The target is an OsmC family protein from Gammaproteobacteria.

Target sequence (residues cited without a prefix): MEARVKWVEGLSFLGESASGHQLMMDGNSGDKAPSPMEMVLMAAGGCSAVDVVSILQKGRNDICGCEVKLTSQRREEAPRYFTHINLHFIVTGNDLTEKVVERAVQLSAEKYCSVSLMLEKAVKISHSFEIKTP

Starting antibody Fv (heavy chain H: and light chain L:, each numbered sequentially): VH: QVQLVESGAEVKKPGSSVKVSCKASGGSDDNFIFSWVRQAPGQGPEWMGGIDLMIDTAKYAPKFQGRVTITADDFAGTVYMELSSLRSEDTAMYYCAKHFFIKRVQYIDVWGKGTTVTVSS VL: QSVLTQPPSVSAAPGQKVTISCSGSSSNIGKFGVSWYQQLPGTAPKLLIYDNSKRDSGIPDRFSGSKSGTSATLGITGLQTGDEADYYCGTSLSRYDPTYVFGGGTKLTVL

Co-folded model of the target and the binder:
């Protein structure tokens, strides 16, 4: 997998994926675009959500919503890398059980989510979930 | 609990191919990882290959690499195994099996009843 | 990578205890643990024990499992004539794909 990040001006950078999509990044604490650290958080959430939605759909569950709220802790001194990330899933659907959703989150965390499994080598990753009806 | 039902018994000539299906029904949302395991008369089970439907990836035992193909139809809940260039030693009971993954441990937890493939002249 | 080795047969009287061993390696049992399967005559295999020592649902507690390093043991107490079967150990060879291997099997005779 390849990508390009090109300096635009100041602390603003343009990212370009091999799939032909572009994203702005901002090294100035996210002033004009997400910061690189914010993009890492969002990547973890997105990767995990894809798995949970896919698992529940393949199991023929009536899912109509999935949100991941990400919280984190960082090293106090530079370099301020993540030390902990929690992924809290909010899953909406009819007749969803805790057992089914817990299983989907577990499978994502332990097998399918490449971003979480990569980060887990250096970062404490935790998961939680709640179920809502529409 | 999930149930696995293989297609009916087959009699084939040497050099031909066989395609066996396995339909999974019932059970939980973890019906994504399937294997084909064969057992020749008087022998133990022998893993041939398996597929993970979440990532559409199949793996094969080296002994069968190049002769076996495992595919799936997610909407039909069906997994297929095709074995080509059949020989008399391919006469066996063929099982569809499901894996379970928990705490980074994977194991076969459910077996089908099996289907016989007989290769004879 | 390695063949799982089991004794070809074991026997004991009704009510007695028997153990069945399975020898593997650091690349299989040592890394991924072991499961045990019972195959009654004329039937498909059935899961007894997974993750070294955990019984599948509905399996009586007279079946037990353990692992030490690269070797595993299935224990059966209070033997019944209905326990007469072939017993296989099995293990994953990968954390992420379905690659799997079985032992050669042990025939249990209840005399």
């Amino acid at each position: 997998m390849e990508a390009r990040v090109k300096w635009v001006e100041g602390l603003s950078f343009l990212g370009e994926s091999a799939s032909g999509h572009q994203l702005m990044m901002d090294g100035n604490s996210g002033d004009k675009a997400p910061s690189p650290m914010e993009m890492v958080l969002m990547a973890a959430g997105g990767c995990s959500a894809v798995d949970v939605v896919s698992i529940l759909q393949k199991g023929r569950n009536d899912i109509c919503g999935c949100e991941v709220k990400l919280t984190s802790q960082r090293r106090e001194e530079a370099p301020r890398y993540f030390t902990h990330i929690n992924l809290h899933f909010i899953v909406t659907g009819n007749d969803l059980t805790e057992k089914v959703v817990e299983r989907a989150v577990q499978l994502s965390a332990e097998k399918y989510c490449s971003v979480s499994l990569m980060l887990e080598k250096a970062v404490k990753i935790s998961h939680s979930f709640e179920i809502k009806t529409p | 609990q999930v149930q696995l039902v293989e297609s009916g018994a087959e009699v084939k000539k040497p050099g031909s191919s066989v395609k066996v299906s396995c339909k999974a029904s019932g059970g939980s949302d973890d019906n994504f990882i399937f294997s084909w395991v064969r057992q020749a008369p008087g022998q133990g089970p022998e893993w041939m290959g398996g597929i993970d439907l979440m990532i559409d990836t199949a793996k094969y035992a080296p002994k069968f690499q190049g002769r076996v193909t495992i595919t799936a139809d997610d909407f039909a809940g069906t997994v297929y195994m095709e074995l080509s260039s059949l020989r008399s030693e391919d006469t066996a009971m063929y099982y569809c099996a499901k894996h379970f993954f928990i705490k980074r441990v994977q194991y076969i937890d459910v077996w089908g009843k099996g289907t016989t493939v007989t290769v004879s002249s | 990578q390695s063949v799982l080795t089991q004794p070809p047969s074991v026997s004991a009287a009704p009510g007695q205890k028997v153990t069945i061993s399975c020898s593997g390696s650091s690349s299989n049992i040592g890394k991924f643990g072991v499961s045990w399967y019972q195959q009654l005559p004329g039937t498909a295999p059935k899961l007894l024990i997974y993750d070294n020592s955990k019984r599948d649902s509905g399996i009586p507690d007279r079946f037990s499992g353990s692992k030490s390093g690269t070797s595993a043991t299935l224990g059966i107490t209070g033997l019944q004539t209905g326990d007469e079967a072939d017993y296989y150990c099995g293990t994953s060879l990968s954390r992420y794909d379905p690659t799997y291997v079985f032992g050669g099997g042990t025939k249990l005779t209840v005399l």

All structures and outcomes described here are computed predictions, and none has been tested in the laboratory.

The first variant, H:L53->I + H:F101->L, is predicted to bind worse than the starting design, which remains the reference. In that design, H:L53 in CDR-H2 only grazes the target's K58, whereas H:F101 in CDR-H3 lies against L107, E110 and K111 and forms a backbone hydrogen bond to R103. The variant cannot be placed reliably on the target, so its contacts are unknown. Leucine may cover this helical surface less well than a broad aromatic ring, but the effects of the two swaps cannot be separated.

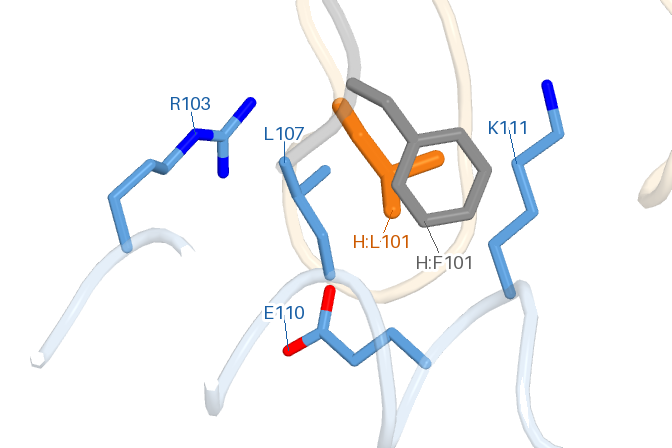
The swap H:F101->L, with the old side chain in gray, the new one in orange and target residues R103, L107, E110 and K111 in blue. Throughout, dashed lines are the polar contacts of just the one model drawn; only those that persist from model to model count as bonds in the text.

With H:F101->L + H:R104->S, predicted affinity falls sharply. H:R104, also in CDR-H3, rests against E110 and forms a salt bridge with E120 in the reference. Serine has neither the charge nor the reach to do the same, so the loop plausibly loses an ionic anchor along with its ring. No dependable binding mode emerges to confirm this, and neither swap is kept.

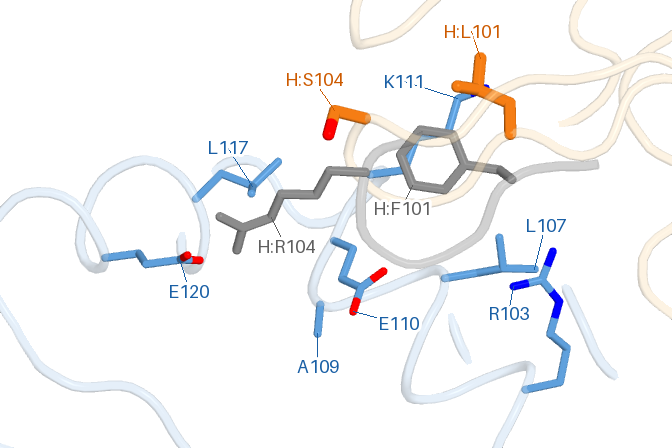
H:F101->L + H:R104->S laid onto the reference pose, near target residues R103, L107, E110, K111 and E120.

The variant H:F32->L + H:F101->R + L:Y96->F scores far below the reference. It alters three aromatic residues at the interface: H:F32 in CDR-H1 touches I55, K58 and L107, H:F101 also meets L107, and L:Y96 in CDR-L3 touches K111 and L117. An arginine at H:101 would bring positive charge close to R103 and K111, where repulsion is likely. That is only an inference, since the modelled complex is too uncertain to interpret.

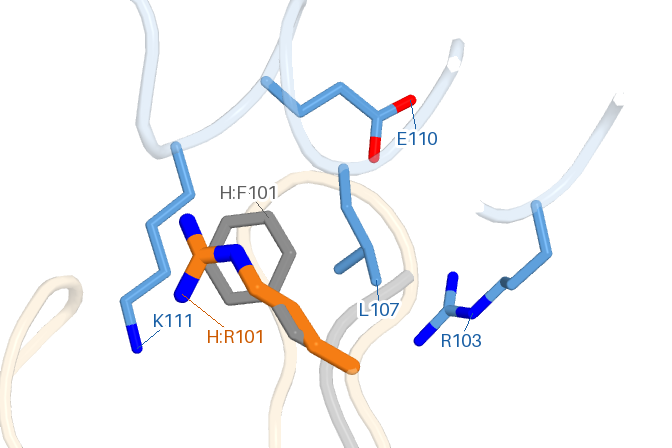
H:F101->R beside target residues R103, L107, E110 and K111.

H:D52->I + H:L53->Q is predicted to weaken binding greatly. In the reference, H:D52 of CDR-H2 forms a salt bridge with K111 and both leans on and hydrogen bonds to Y112. Isoleucine can supply neither polar interaction. Because H:L53 makes so little contact, loss of the carboxylate is the likelier cause, though the variant yields no trustworthy structure. The starting design is still the reference.

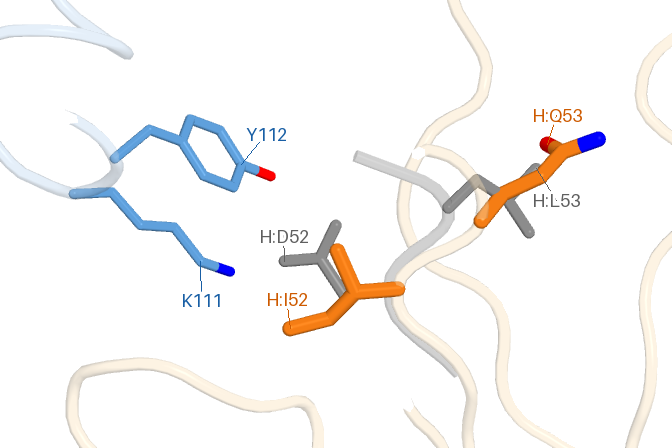
H:D52->I + H:L53->Q superimposed on the reference pose, with target residues K111 and Y112.

The combination H:I33->E + H:M54->L + H:R104->K is predicted to bind better. H:I33 in CDR-H1 only brushes K111 and Y112, but glutamate there forms a salt bridge with K111, giving that lysine an acidic partner in addition to H:D52. The other swaps conserve their contacts: H:L54 sits against S54, I55, K58 and Y112 as methionine does, and H:K104 retains both E110 and the salt bridge to E120. Elsewhere, H:D30 now packs against R103. The new charge pair is an appealing explanation, although it is not tested alone. This variant becomes the reference.

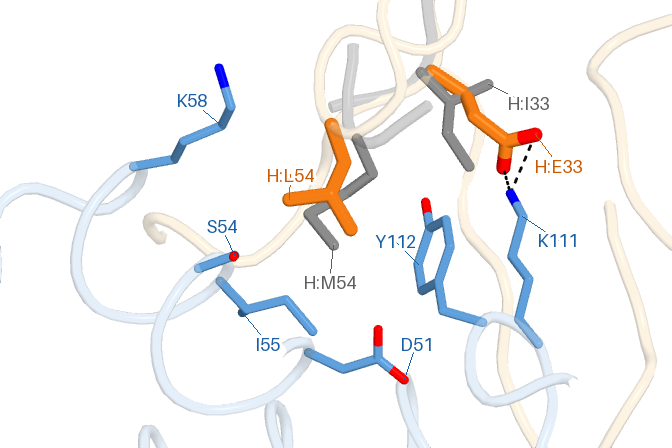
H:M54->L + H:I33->E among target residues S54, I55, K58, K111 and Y112.

H:D30->E + H:I55->R + H:I102->D leaves predicted affinity about the same. In CDR-H3, H:D102 replaces a marginal contact with a salt bridge to R103 and a hydrogen bond to Q106. In CDR-H2, H:R55 stays against Y112 and adds a hydrogen bond to the backbone of K111. However, H:E30 in CDR-H1 loses the aspartate's hold on R103, the salt bridge from H:D52 to K111 disappears, and H:D29 and H:L54 lose their packing against G59 and S54, respectively. Gains and losses appear to cancel, and the reference is unchanged.

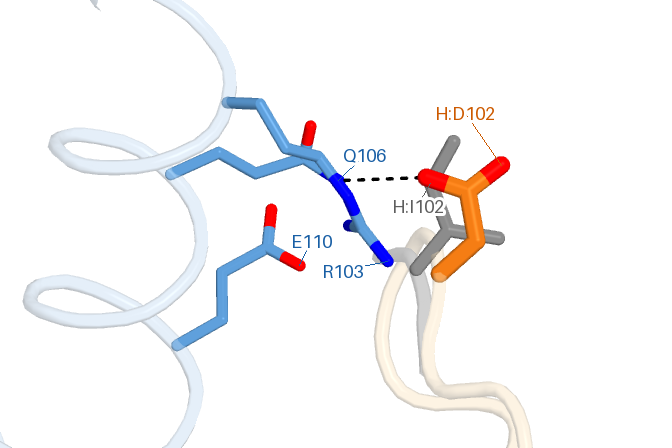
H:I102->D with target residues R103, Q106 and E110.

With H:D29->S + H:L53->T, predicted affinity rises. Each new residue does what the old one does: H:S29 in CDR-H1 lies against G59, and H:T53 keeps a backbone hydrogen bond to K58. The differences appear farther away, where L:Y96 gains a backbone hydrogen bond to K111 and H:F101 loses touch with L107. These contacts do not clearly explain the improvement. Both swaps pass into the new reference.

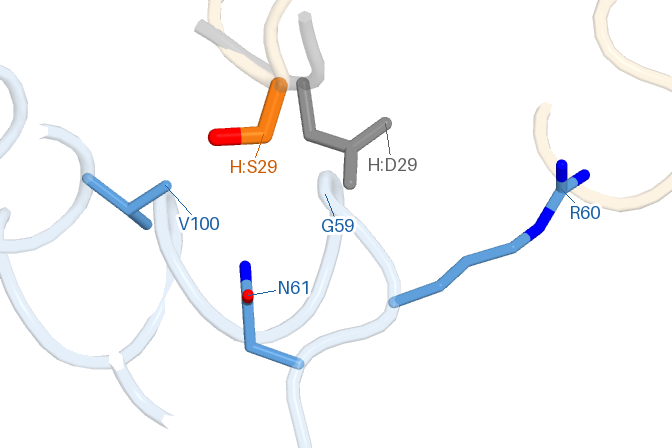
H:D29->S near target residues G59, R60, N61 and V100.

The pair H:D30->E + L:Y96->L scores below this reference and is set aside. H:E30 still touches R103 but lacks the aspartate's salt bridge, while L:L96 still touches K111 but lacks the backbone hydrogen bond seen with tyrosine. Either loss could matter. Glutamate at H:30 has now failed to form the bridge in two variants, which suggests that one extra methylene group misplaces the carboxylate even though the charge is conserved.

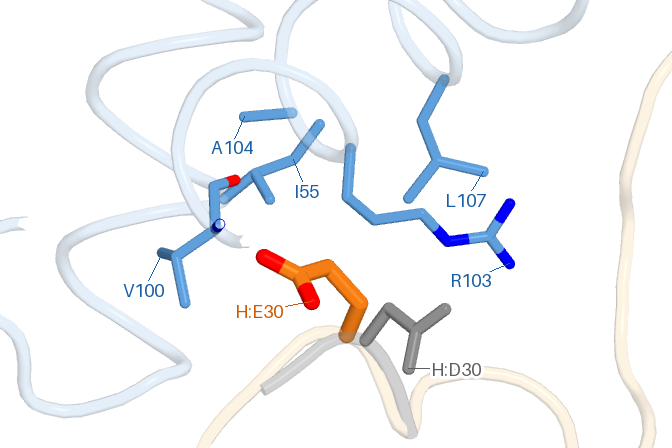
H:D30->E with target residues I55, V100, R103 and L107.

H:S29->G + H:T53->D scores about level with the reference. Having no side chain, H:G29 only skims I55 and G59. H:D53 keeps the backbone hydrogen bond to K58 and adds a salt bridge to it, while in the framework H:D74 gains a backbone hydrogen bond to K58 and H:F75 settles against R60. These additions may offset looser packing at H:29, or may simply be worth little, as surface contacts often are. Neither swap is carried forward.

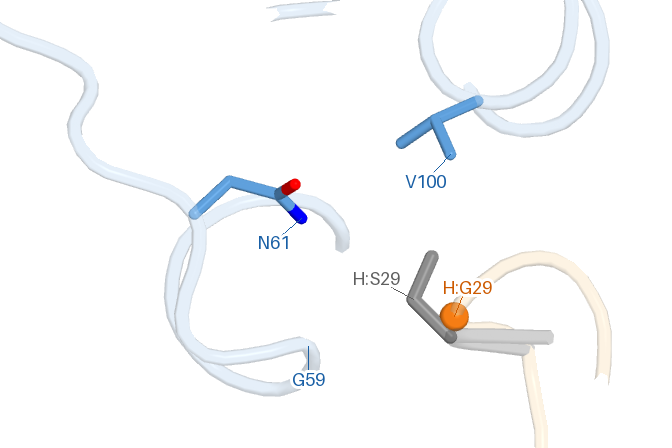
H:S29->G beside target residues G59, N61 and V100.

The variant H:S29->V + H:F32->L is predicted to strengthen binding. Where serine meets only G59, H:V29 nestles against I55, L56 and R103, whose hydrocarbon portions suit a branched nonpolar side chain. H:L32 keeps the phenylalanine's contact with K58 but exchanges I55 for Y112. The two CDR-H1 swaps may be complementary, with valine taking over I55 as leucine leaves it. H:F32->L also occurs in an earlier variant that scores poorly, a reminder that a swap cannot be judged apart from its companions. This design becomes the reference.

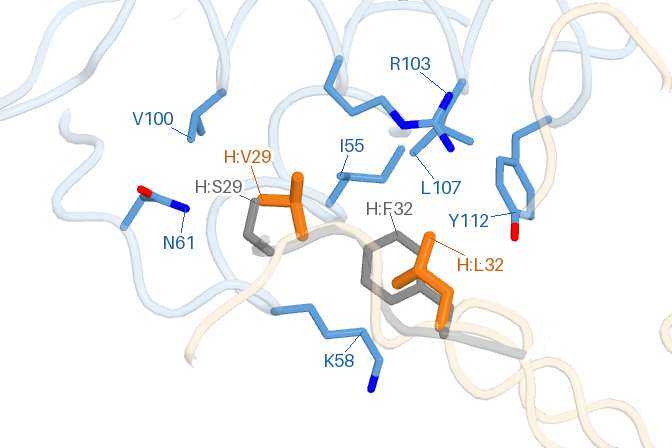
H:S29->V + H:F32->L among target residues I55, K58, R103, L107 and Y112.

Predicted affinity falls steeply with H:G27->R + H:L32->F + L:Y96->I. H:G27 in CDR-H1 has no stable contact, and arginine there only just reaches R60, a residue of like charge. H:F32 returns to I55 and K58, giving up Y112. L:I96 touches K111 without the backbone hydrogen bond, and H:D52 loses its salt bridge to the same lysine. A poorer grip on K111 and Y112 is a reasonable reading, but no single swap can be blamed, and the reference stands.

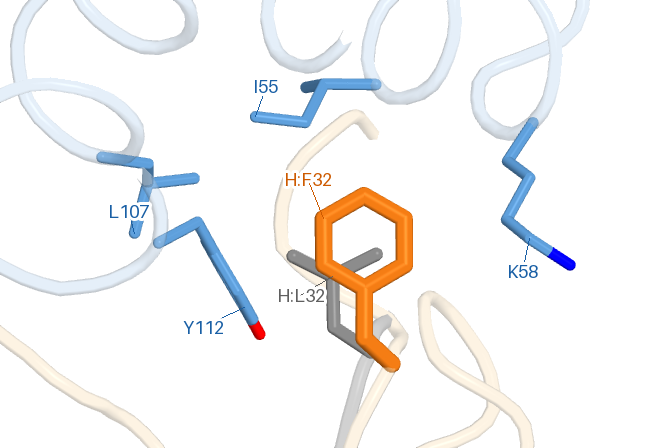
H:L32->F with target residues I55, K58, L107 and Y112.

H:T53->D + H:F101->Y is predicted to bind worse than the reference. In place of threonine's hydrogen bond to K58, H:D53 makes a backbone hydrogen bond and a salt bridge, so this charge pair again appears without a net gain. H:Y101 holds on to R103 and K111 but shifts its packing from E110 to L107, and L:Y96 loses its backbone hydrogen bond to K111. The added hydroxyl may displace the ring enough to disturb its neighbours, though the aspartate could also contribute. Both swaps are dropped.

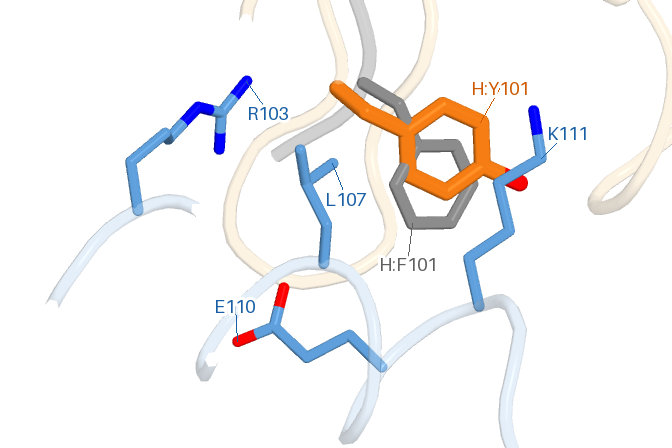
H:F101->Y beside target residues R103, L107, E110 and K111.

The swaps H:G27->L + H:N31->F, both in CDR-H1, are predicted to weaken binding. H:L27 gains a contact with R60, but H:F31, like the asparagine, hardly reaches K58 and probably leaves much of its ring unused. Elsewhere H:F101 regains L107, while the backbone hydrogen bond from L:Y96 to K111 is lost again. Extra hydrophobic bulk at the rim apparently fails to pay for this rearrangement, and the reference is retained.

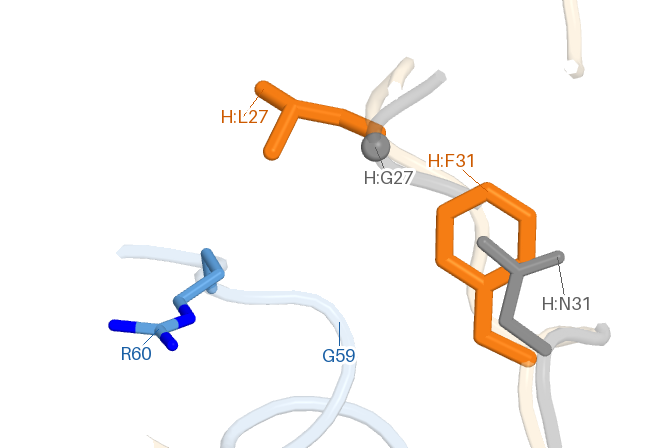
H:G27->L + H:N31->F near target residues G59 and R60.

The variant H:N31->G + H:L54->T + H:F101->T scores far below the reference. H:N31 makes little contact, but H:L54 covers S54, I55 and Y112, and H:F101 covers E110 and K111. Threonine is smaller and more polar than either, so both patches probably lose packing, and glycine may also loosen CDR-H1. The variant's placement is too uncertain to show which effect dominates.

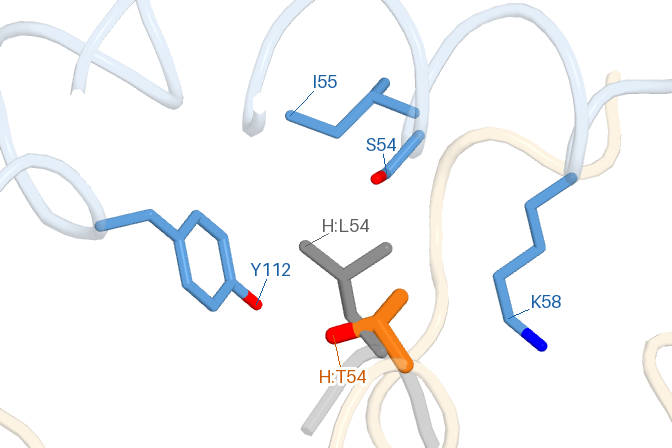
H:L54->T overlaid on the reference pose, with target residues S54, I55, K58 and Y112.

The best design overall is therefore the standing reference, which differs from the start by H:D29->V + H:F32->L + H:I33->E + H:L53->T + H:M54->L + H:R104->K. It is predicted to bind far better than the starting design, and its interface is modelled with confidence.

Final sequence: VH: QVQLVESGAEVKKPGSSVKVSCKASGGSVDNLEFSWVRQAPGQGPEWMGGIDTLIDTAKYAPKFQGRVTITADDFAGTVYMELSSLRSEDTAMYYCAKHFFIKKVQYIDVWGKGTTVTVSS VL: QSVLTQPPSVSAAPGQKVTISCSGSSSNIGKFGVSWYQQLPGTAPKLLIYDNSKRDSGIPDRFSGSKSGTSATLGITGLQTGDEADYYCGTSLSRYDPTYVFGGGTKLTVL

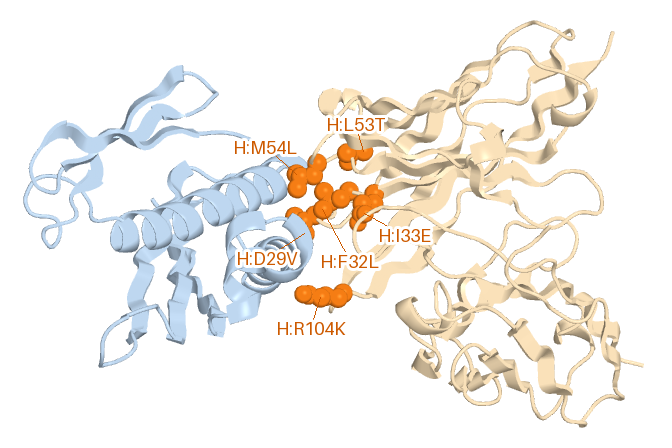
The whole final complex, with the target in pale blue, the binder in pale orange and the side chains that differ from the start as orange spheres.

Against this target, the predictions favor acidic side chains placed to meet its basic helical residues: H:E33 and H:D52 at K111, aspartate rather than glutamate at H:30 for R103, and framework H:D74 at K58. A neutral threonine at H:53 is enough to hydrogen bond to K58. Among these charges they favor aliphatic packing, with H:V29 on I55 and L56, and H:L32, H:L54 and H:I55 around Y112. Aromatic residues complete the surface, with H:F100 on R103, H:F101 across E110 and K111, and L:Y96 on K111, supported by backbone hydrogen bonds that link H:F75 to R60, H:F101 to R103, H:K103 to E110 and L:Y96 to K111.

The predictions argue against replacing H:D52, H:F101 or L:Y96, since every variant that does so scores lower, although always in company with other swaps. With the same caution, they disfavor small polar residues at H:54 and H:104 and bulky ones at H:27 and H:31. Additional salt bridges do not by themselves raise predicted affinity, and new contacts look most useful when the existing polar interactions with R103 and K111 stay intact.